Q: A glutamate sits on a loop of the target, just ahead of a strand bearing two adjacent leucines. The target is a WbqC family protein from Bacteroidota, and the binder is a nanobody.

The target sequence is: MISSSIPFPPVAWWVYACKAQTVTFDIAEHYQKMSYRNRYYLAAPEGKLLMSLPLEQGRNQRVAVKEVRLSDRADWQGNHWKTIVSLYGRSPFFEYFEHQFRPLFEQKADRLHEWNIAGIRLVDQVLRLELSFAETEVYTKTYPDDITDLREQFKPQQDDPLAVTPYYQVFEDRTGFLPNCSVLDLLFCEGMHAREILKGF

The starting nanobody is: DVQLVESGGGLVQPGGSLRLSCVASGFTLRLYNMGWVRQAPGKGLEWVSEINYLGNTNYADSVKGRFAISRDNAKNTLYLQMNRLKPEDTAVYYCARGEVETLDFDYAGQGTQVTVSS

A model of the two together, with the target as the first chain:
Amino acid sequence: MISSSIPFPPVAWWVYACKAQTVTFDIAEHYQKMSYRNRYYLAAPEGKLLMSLPLEQGRNQRVAVKEVRLSDRADWQGNHWKTIVSLYGRSPFFEYFEHQFRPLFEQKADRLHEWNIAGIRLVDQVLRLELSFAETEVYTKTYPDDITDLREQFKPQQDDPLAVTPYYQVFEDRTGFLPNCSVLDLLFCEGMHAREILKGF
Amino acid sequence: DVQLVESGGGLVQPGGSLRLSCVASGFTLRLYNMGWVRQAPGKGLEWVSEINYLGNTNYADSVKGRFAISRDNAKNTLYLQMNRLKPEDTAVYYCARGEVETLDFDYAGQGTQVTVSS
Repeated sequence: MISSSIPFPPVAWWVYACKAQTVTFDIAEHYQKMSYRNRYYLAAPEGKLLMSLPLEQGRNQRVAVKEVRLSDRADWQGNHWKTIVSLYGRSPFFEYFEHQFRPLFEQKADRLHEWNIAGIRLVDQVLRLELSFAETEVYTKTYPDDITDLREQFKPQQDDPLAVTPYYQVFEDRTGFLPNCSVLDLLFCEGMHAREILKGF
Repeated sequence: DVQLVESGGGLVQPGGSLRLSCVASGFTLRLYNMGWVRQAPGKGLEWVSEINYLGNTNYADSVKGRFAISRDNAKNTLYLQMNRLKPEDTAVYYCARGEVETLDFDYAGQGTQVTVSS
């Protein structure tokens, strides 16, 4: 499949990734604002909380994704990590994965796509999904129909293209099941069973 | 439907104060980064202030120390207290949802006019 680089993609994205087995990241595409390219959802007691990666100051006009830099203003990595600990610290499996994920939020990030792909590779590794990853060198507008092109299929303002079967969530007694959350929600709530959930579609 | 409705603008003398309100509907305001932008006559959008989901605030240099952003989560309402207003503050003020400092927002209101003149 072909996809944009996304920070901790929604659970549905991983269902597609497991089916395709090979994920090619389009880092040659132009960056698009108001997308999952710098955003992910977590499950909070009041509903879905939108986490955003701040970009380096500048307009980012028609810039290739591989050239987009993360801001070093404010401690966004520290804020994101504290928020994850607050929401998931009492989840069934957070303590088993904490030490593996914490470095992503402690080591200064520079480029957007590198941080996004590092997070994806780490989730692949901890869930033992055995995915293959590649990156584009040049932008291709249109792919053949036998290639799953997801670059425009996941948008934070819309439902994901695949409805995920509900799984356990920390605050489900208050909110009901919250769809379209990051894979982190699934991982910390279901642990290694997340692998079976992703492959069972 | 997501809606943002600004109010509280008007005509004020230099040195005066105004409080802008932004009522949010269709989403829970606390779960998002929010902010204010403005557009002076004949100019592009200018970032004014932001408040993140943690309640941390940030301001453009031109308004720092004079403006204060806040929110009331129970009323689902964002505020901008504007003190010691200057003619340069004359603009349409918009409430926005997203990474407002970099103008990376998905929703904004219709705006409220603030005019500072003698």

How do they meet?

A: Every structure and outcome here is computed, with no binding measurements behind it. Numbering runs sequentially along each chain, not by an antibody scheme. That glutamate, target Glu46, forms a salt bridge with binder Arg30. The binder's Leu31, Tyr32 and Tyr53 lie around target Leu49 and Leu50, while its long loop, from Glu99 to Asp106, reaches target Lys33, Arg39, Ser52 and Arg73. Each candidate changes the binder and is compared with the reference, the best design so far.

Q: Say whether L31D raises binding.

A: It doesn't; predicted binding falls sharply. Binder Leu31 rests against target Glu46 through Leu49 and makes a backbone hydrogen bond with Leu50. With aspartate, the nanobody cannot be placed reliably. Losing a hydrophobic side chain and putting a negative charge beside target Glu46 probably both hurt.

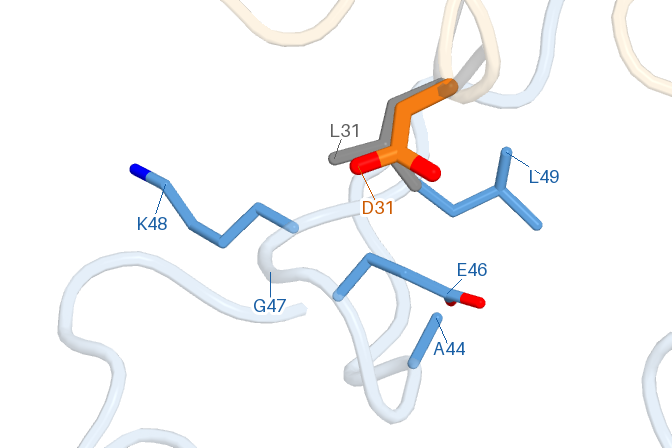
L31D is overlaid on the reference pose, with the old side chain gray, the new one orange, and target Ala44 and Glu46 through Leu49 blue. In every panel, a dashed line is a polar contact in that particular model; some don't hold up in repeat predictions, and the text doesn't count them.

Q: Does G55D weaken the interaction?

A: No, the modelled interaction tightens, and this becomes the reference. Neither glycine nor aspartate at binder position 55 keeps a contact with the target, so the contacts don't explain the gain.

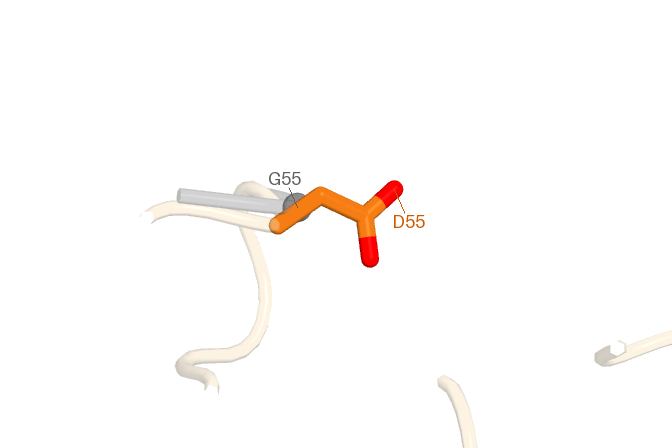
G55D is shown with no target residue close enough to draw.

Q: Does R30K give the target a stronger partner than the reference?

A: No, an equivalent one in the prediction, so binder Arg30 stays. Both side chains lie against target Glu46 and form a salt bridge with it, suggesting that either positive group serves.

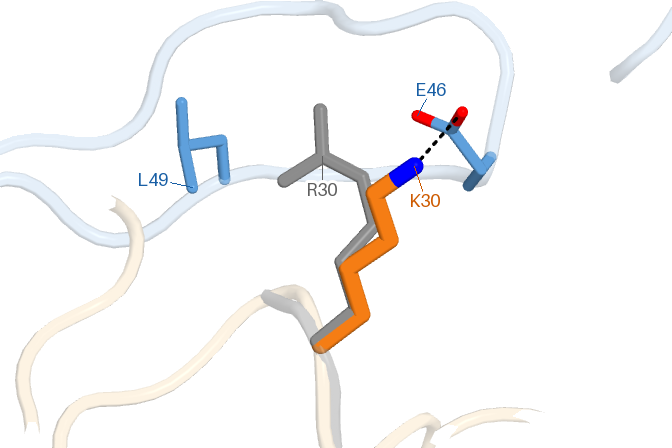
R30K is shown with target Glu46 and Leu49.

Q: Say what Y53V, N58K, L103Y and Y107N together do to the interaction.

A: They loosen it greatly in the prediction, leaving no dependable binding position. Binder Tyr53 lies against target Leu49, Met51 and Thr83, and hydrogen bonds to Thr83 and the Asn79 backbone. The other three positions contribute little or no contact. Valine lacks tyrosine's reach and hydroxyl, a plausible cause, though this candidate doesn't isolate it.

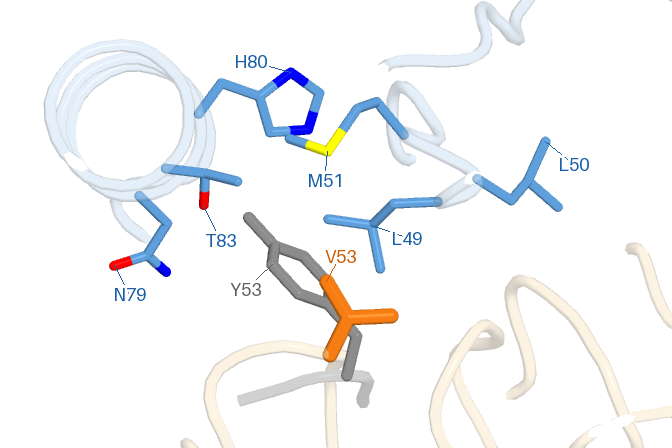
Y53V is shown with target Leu49, Met51, Asn79 and Thr83.

Q: Is combining L31D, T102V, F105Y and D106I bad news for binding?

A: Yes, very bad news as modelled, with no trustworthy placement. In the reference, binder Thr102 bonds through its backbone to target Lys33, Phe105 grazes target Met34, and Asp106 hydrogen bonds to target Gln157. L31D alone already produces a large loss, so the other changes cannot be judged.

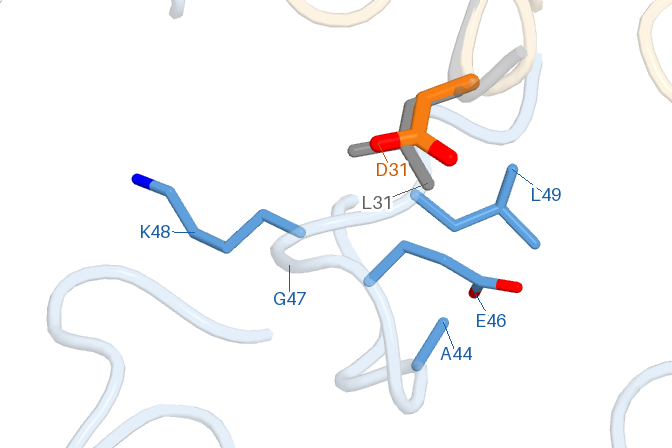
L31D is overlaid on the reference pose beside target Ala44 and Glu46 through Leu49.

Q: Rate N33P as a change to binding.

A: Beneficial, most likely, by the prediction, and it joins G55D in the reference. Binder Asn33 brushes target Ser52, whereas proline brushes Leu50, and the nanobody shifts. Binder Tyr53 gives up target Met51 and its hydrogen bonds to Asn79 and Thr83, instead meeting Ala44 and hydrogen bonding to Glu46. Proline restricts the backbone, so the benefit may come from loop shape.

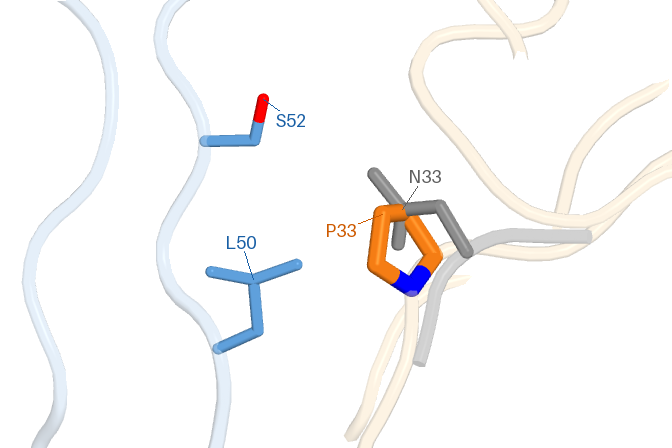
N33P is shown with target Leu50 and Ser52.

Q: Say whether R30Y, E50M, L103T and D104Y together raise binding.

A: They don't; computed binding drops steeply, and the placement becomes uncertain. Tyrosine cannot replace the salt bridge from binder Arg30 to target Glu46. Binder Glu50 and Leu103 only skim the target, and Asp104 has no lasting contact in this reference. The lost charge pair may matter, but any of these changes could contribute.

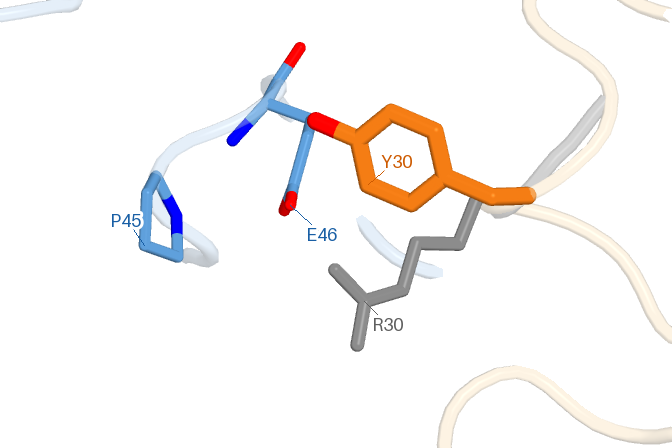
R30Y is overlaid on the reference pose beside target Pro45 and Glu46.

Q: Do P33V, Y53F, N56D and E99H weaken the interaction?

A: Yes, the predicted interaction is far weaker. In the binder, Val33 loses proline's light touch on target Leu50, Phe53 keeps hydrophobic contacts but lacks the hydrogen bond to target Glu46, and His99 keeps target Pro54 but loses Ser52. New contacts, including a salt bridge from binder Asp56 to target Lys82, don't compensate. The lost hydrogen bonds are reasonable suspects, though no change is isolated.

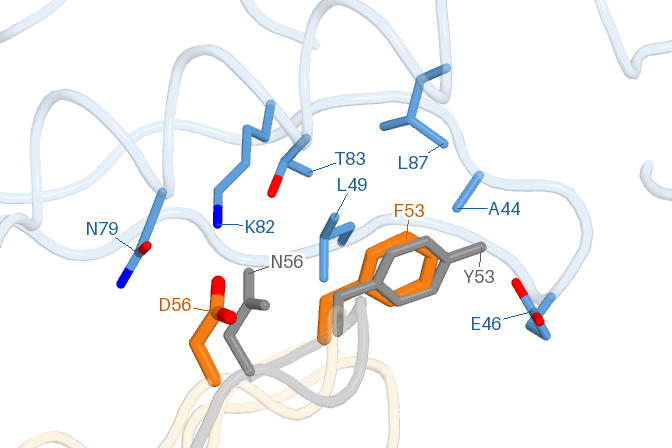
Y53F and N56D are shown with target Glu46, Leu49, Asn79 and Lys82.

Q: Does T102S give the target a stronger partner?

A: No, the modelled partner is equivalent, and the reference stands. Binder Thr102 grazes target Pro54, Leu55 and Ser71, while the smaller serine settles against Leu55 and hydrogen bonds to its backbone. Binder Asp61 also gains a salt bridge with target Arg73, yet these additions bring no clear advantage.

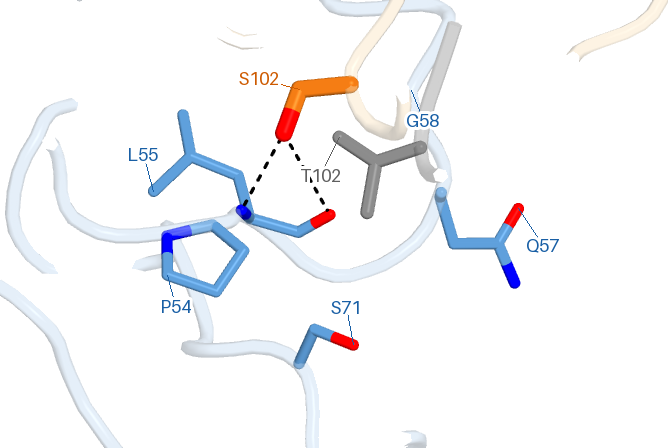
T102S is shown with target Pro54, Leu55 and Ser71.

Q: Say what Y107H does to the interaction.

A: Nothing notable; the computed interaction holds, and binder Tyr107 stays. Neither ring engages the target steadily, which probably explains the tolerance.

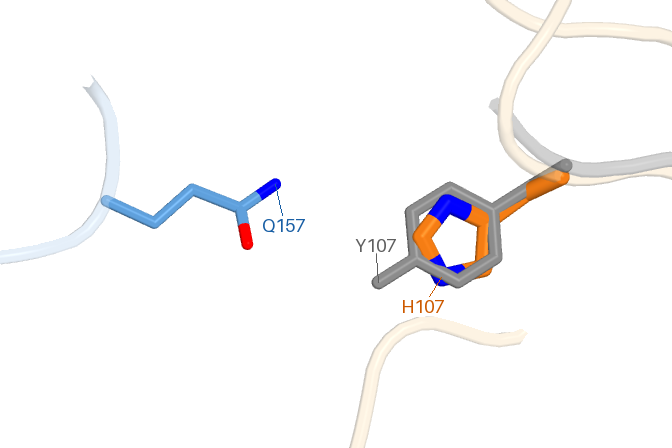
Y107H is shown with target Gln157.

Q: Is D104M bad news for binding?

A: Yes, bad news for predicted binding. Binder Asp104 has no persistent contact in the reference, whereas methionine lies against target Lys33, Leu55 and Gly58, so the contacts alone don't explain the loss. A negative charge may suit the neighbourhood of target Lys33 and Arg39, its partners in the starting design.

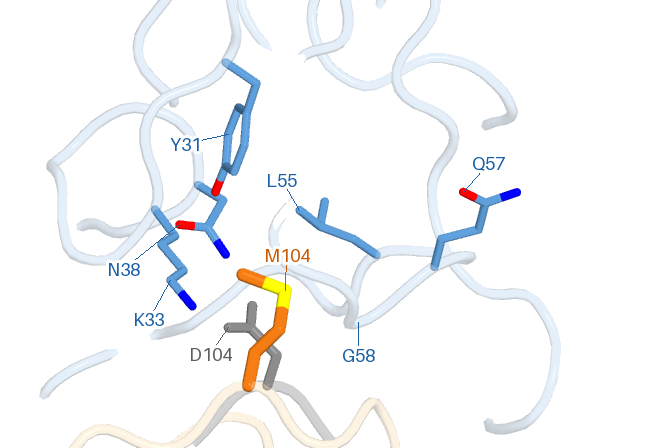
D104M is shown with target Lys33, Leu55 and Gly58.

Q: Rate L103F as a change to binding.

A: Neutral, most likely, as modelled, so it isn't kept. Binder Leu103 just reaches target Gln57, and phenylalanine just reaches Arg59. The larger ring apparently finds no hydrophobic pocket to fill.

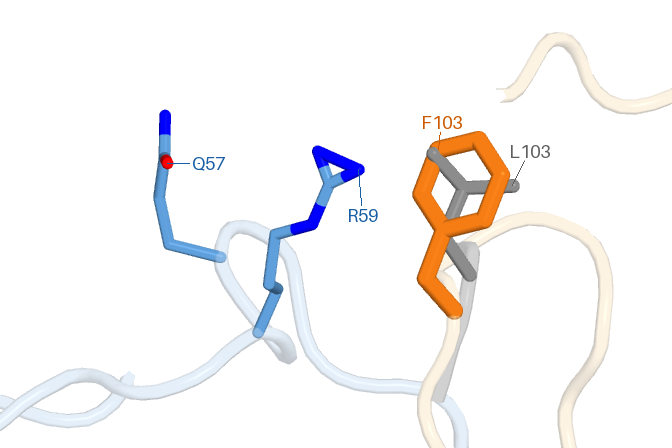
L103F is shown with target Gln57 and Arg59.

Q: Say whether L31F, Y32V, N52W and Y53F together raise binding.

A: They don't; expected binding is much lower, with no reliable arrangement of the pair. Binder Leu31, Tyr32 and Tyr53 normally cover the target from Glu46 to Leu50, while Asn52 grazes target Asn79. Added bulk at binder positions 31 and 52, a missing ring at 32 or a missing hydroxyl at 53 could each spoil that fit.

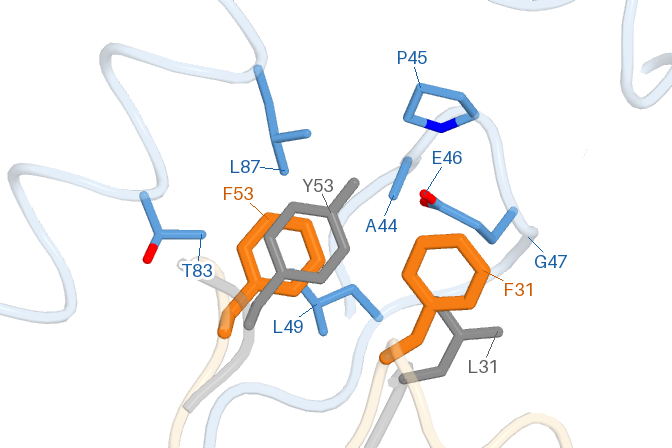
L31F and Y53F are overlaid on the reference pose beside target Glu46, Leu49, Thr83 and Leu87.

Q: Does D104T weaken the interaction?

A: Yes, it weakens the modelled interaction. Threonine rests against target Lys33, where binder Asp104 holds no steady contact. Like methionine, it adds contact yet does worse, which strengthens the inference that the charge matters.

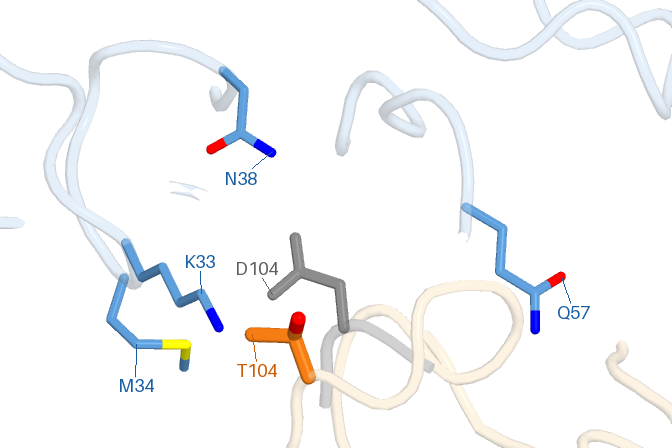
D104T is shown with target Lys33, Met34, Asn38 and Gln57.

Q: Does Y53D give the target a stronger partner?

A: No, a far weaker one by prediction, with no convincing placement. Binder Tyr53 fits against target Ala44, Leu49 and Leu87 and hydrogen bonds to Glu46. Aspartate is probably too short and polar for that hydrophobic patch, and may repel the glutamate. Here the loss belongs to this position alone.

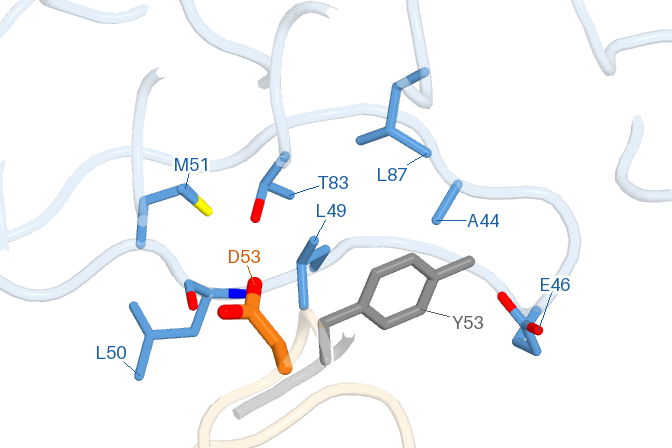
Y53D is overlaid on the reference pose beside target Ala44, Glu46, Leu49 and Leu87.

Q: Say what Y53W, L103Y, D106S and Y107L do to the interaction.

A: They loosen the computed interaction greatly. Binder Trp53 meets target Leu49 and Thr83 but loses Ala44, Leu87 and the Glu46 hydrogen bond. Binder Ser106 keeps target Met34 but lacks aspartate's salt bridge to Arg39. The other two positions remain peripheral. Either lost polar link could matter, and a regained salt bridge from binder Asp104 to target Arg39 doesn't rescue the candidate.

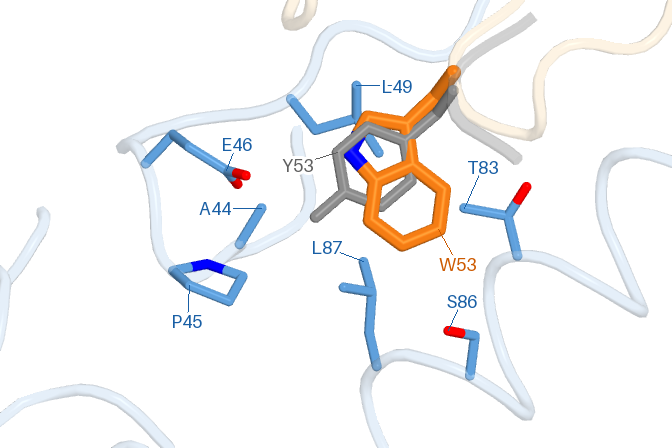
Y53W is shown with target Ala44, Glu46, Leu49, Thr83 and Leu87.

Q: Is combining Y32H, N52G, Y59E and T102S bad news for binding?

A: No, it's good news in the prediction, and all four enter the reference. Binder Ser102 again hydrogen bonds to the backbone of target Leu55. Binder His32 touches target Leu50 more lightly than tyrosine, Gly52 drops a faint contact with target Asn79, and position 59 still makes none. Meanwhile binder Tyr53, Asn56 and Asn58 gain contact with target Thr83, Asn79 and Ala74, respectively. T102S alone is neutral, so the credit goes to the combination.

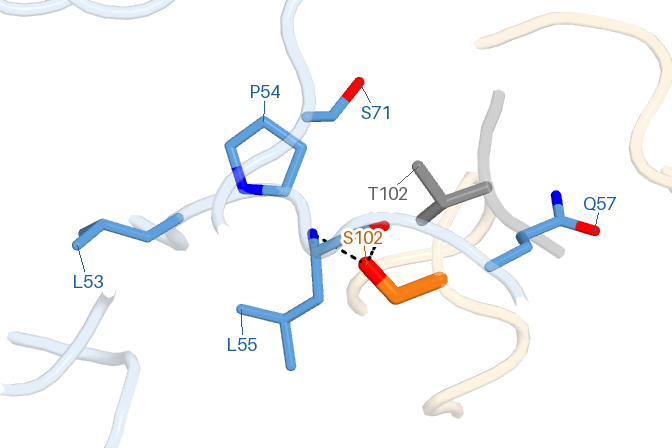
T102S is shown with target Pro54, Leu55, Gln57 and Ser71.

Q: Rate P33M as a change to binding.

A: Harmful, most likely, as computed, so proline stays. Binder Pro33 now sits against target Leu50, whereas methionine merely brushes Ser52. Binder Tyr53 and Leu54 also lose target Thr83 and Ser86, respectively, consistent with proline helping to seat the nanobody against that helix.

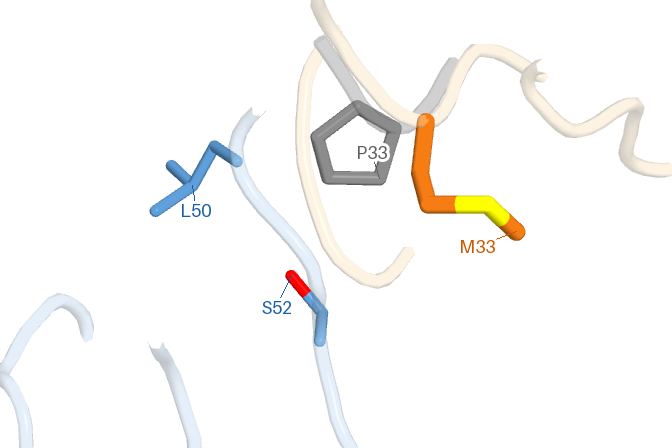
P33M is shown with target Leu50 and Ser52.

Q: Which design comes out best overall?

A: The one carrying Y32H, N33P, N52G, G55D, Y59E and T102S. It is predicted to bind far better than the start, with a confidently modelled interface.

Its sequence is: DVQLVESGGGLVQPGGSLRLSCVASGFTLRLHPMGWVRQAPGKGLEWVSEIGYLDNTNEADSVKGRFAISRDNAKNTLYLQMNRLKPEDTAVYYCARGEVESLDFDYAGQGTQVTVSS

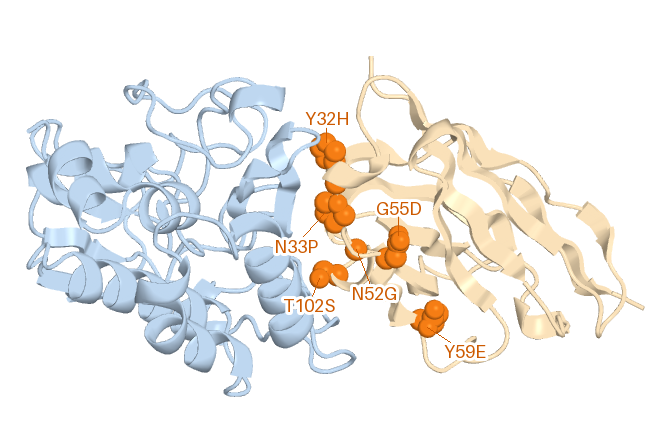
The whole complex shows the target pale blue and the binder pale orange, with side chains that differ from the start as orange spheres.

Q: What does this target want from a binder?

A: The predictions favor leucine at binder position 31 against target Glu46 through Leu49, and tyrosine at 53, its ring against target Ala44, Leu49 and Leu87, with a hydrogen bond to Glu46. That glutamate pairs equally well with arginine or lysine at binder position 30. Proline does better than asparagine or methionine at 33, and aspartate at 55 helps without an evident contact.

In the long loop, they favor keeping the acids. In the best design, binder Glu99 hydrogen bonds to target Ser52, Glu101 pairs with target Arg73, Asp104 again pairs with target Arg39, and Asp106 hydrogen bonds to target Gln157. Of these, only Asp104 is changed on its own. Binder positions 103 and 107 tolerate phenylalanine and histidine, respectively.

The predictions argue against aspartate at binder position 31 or 53, and against trading the charge at 104 for a neutral side chain, even one that touches more of the target.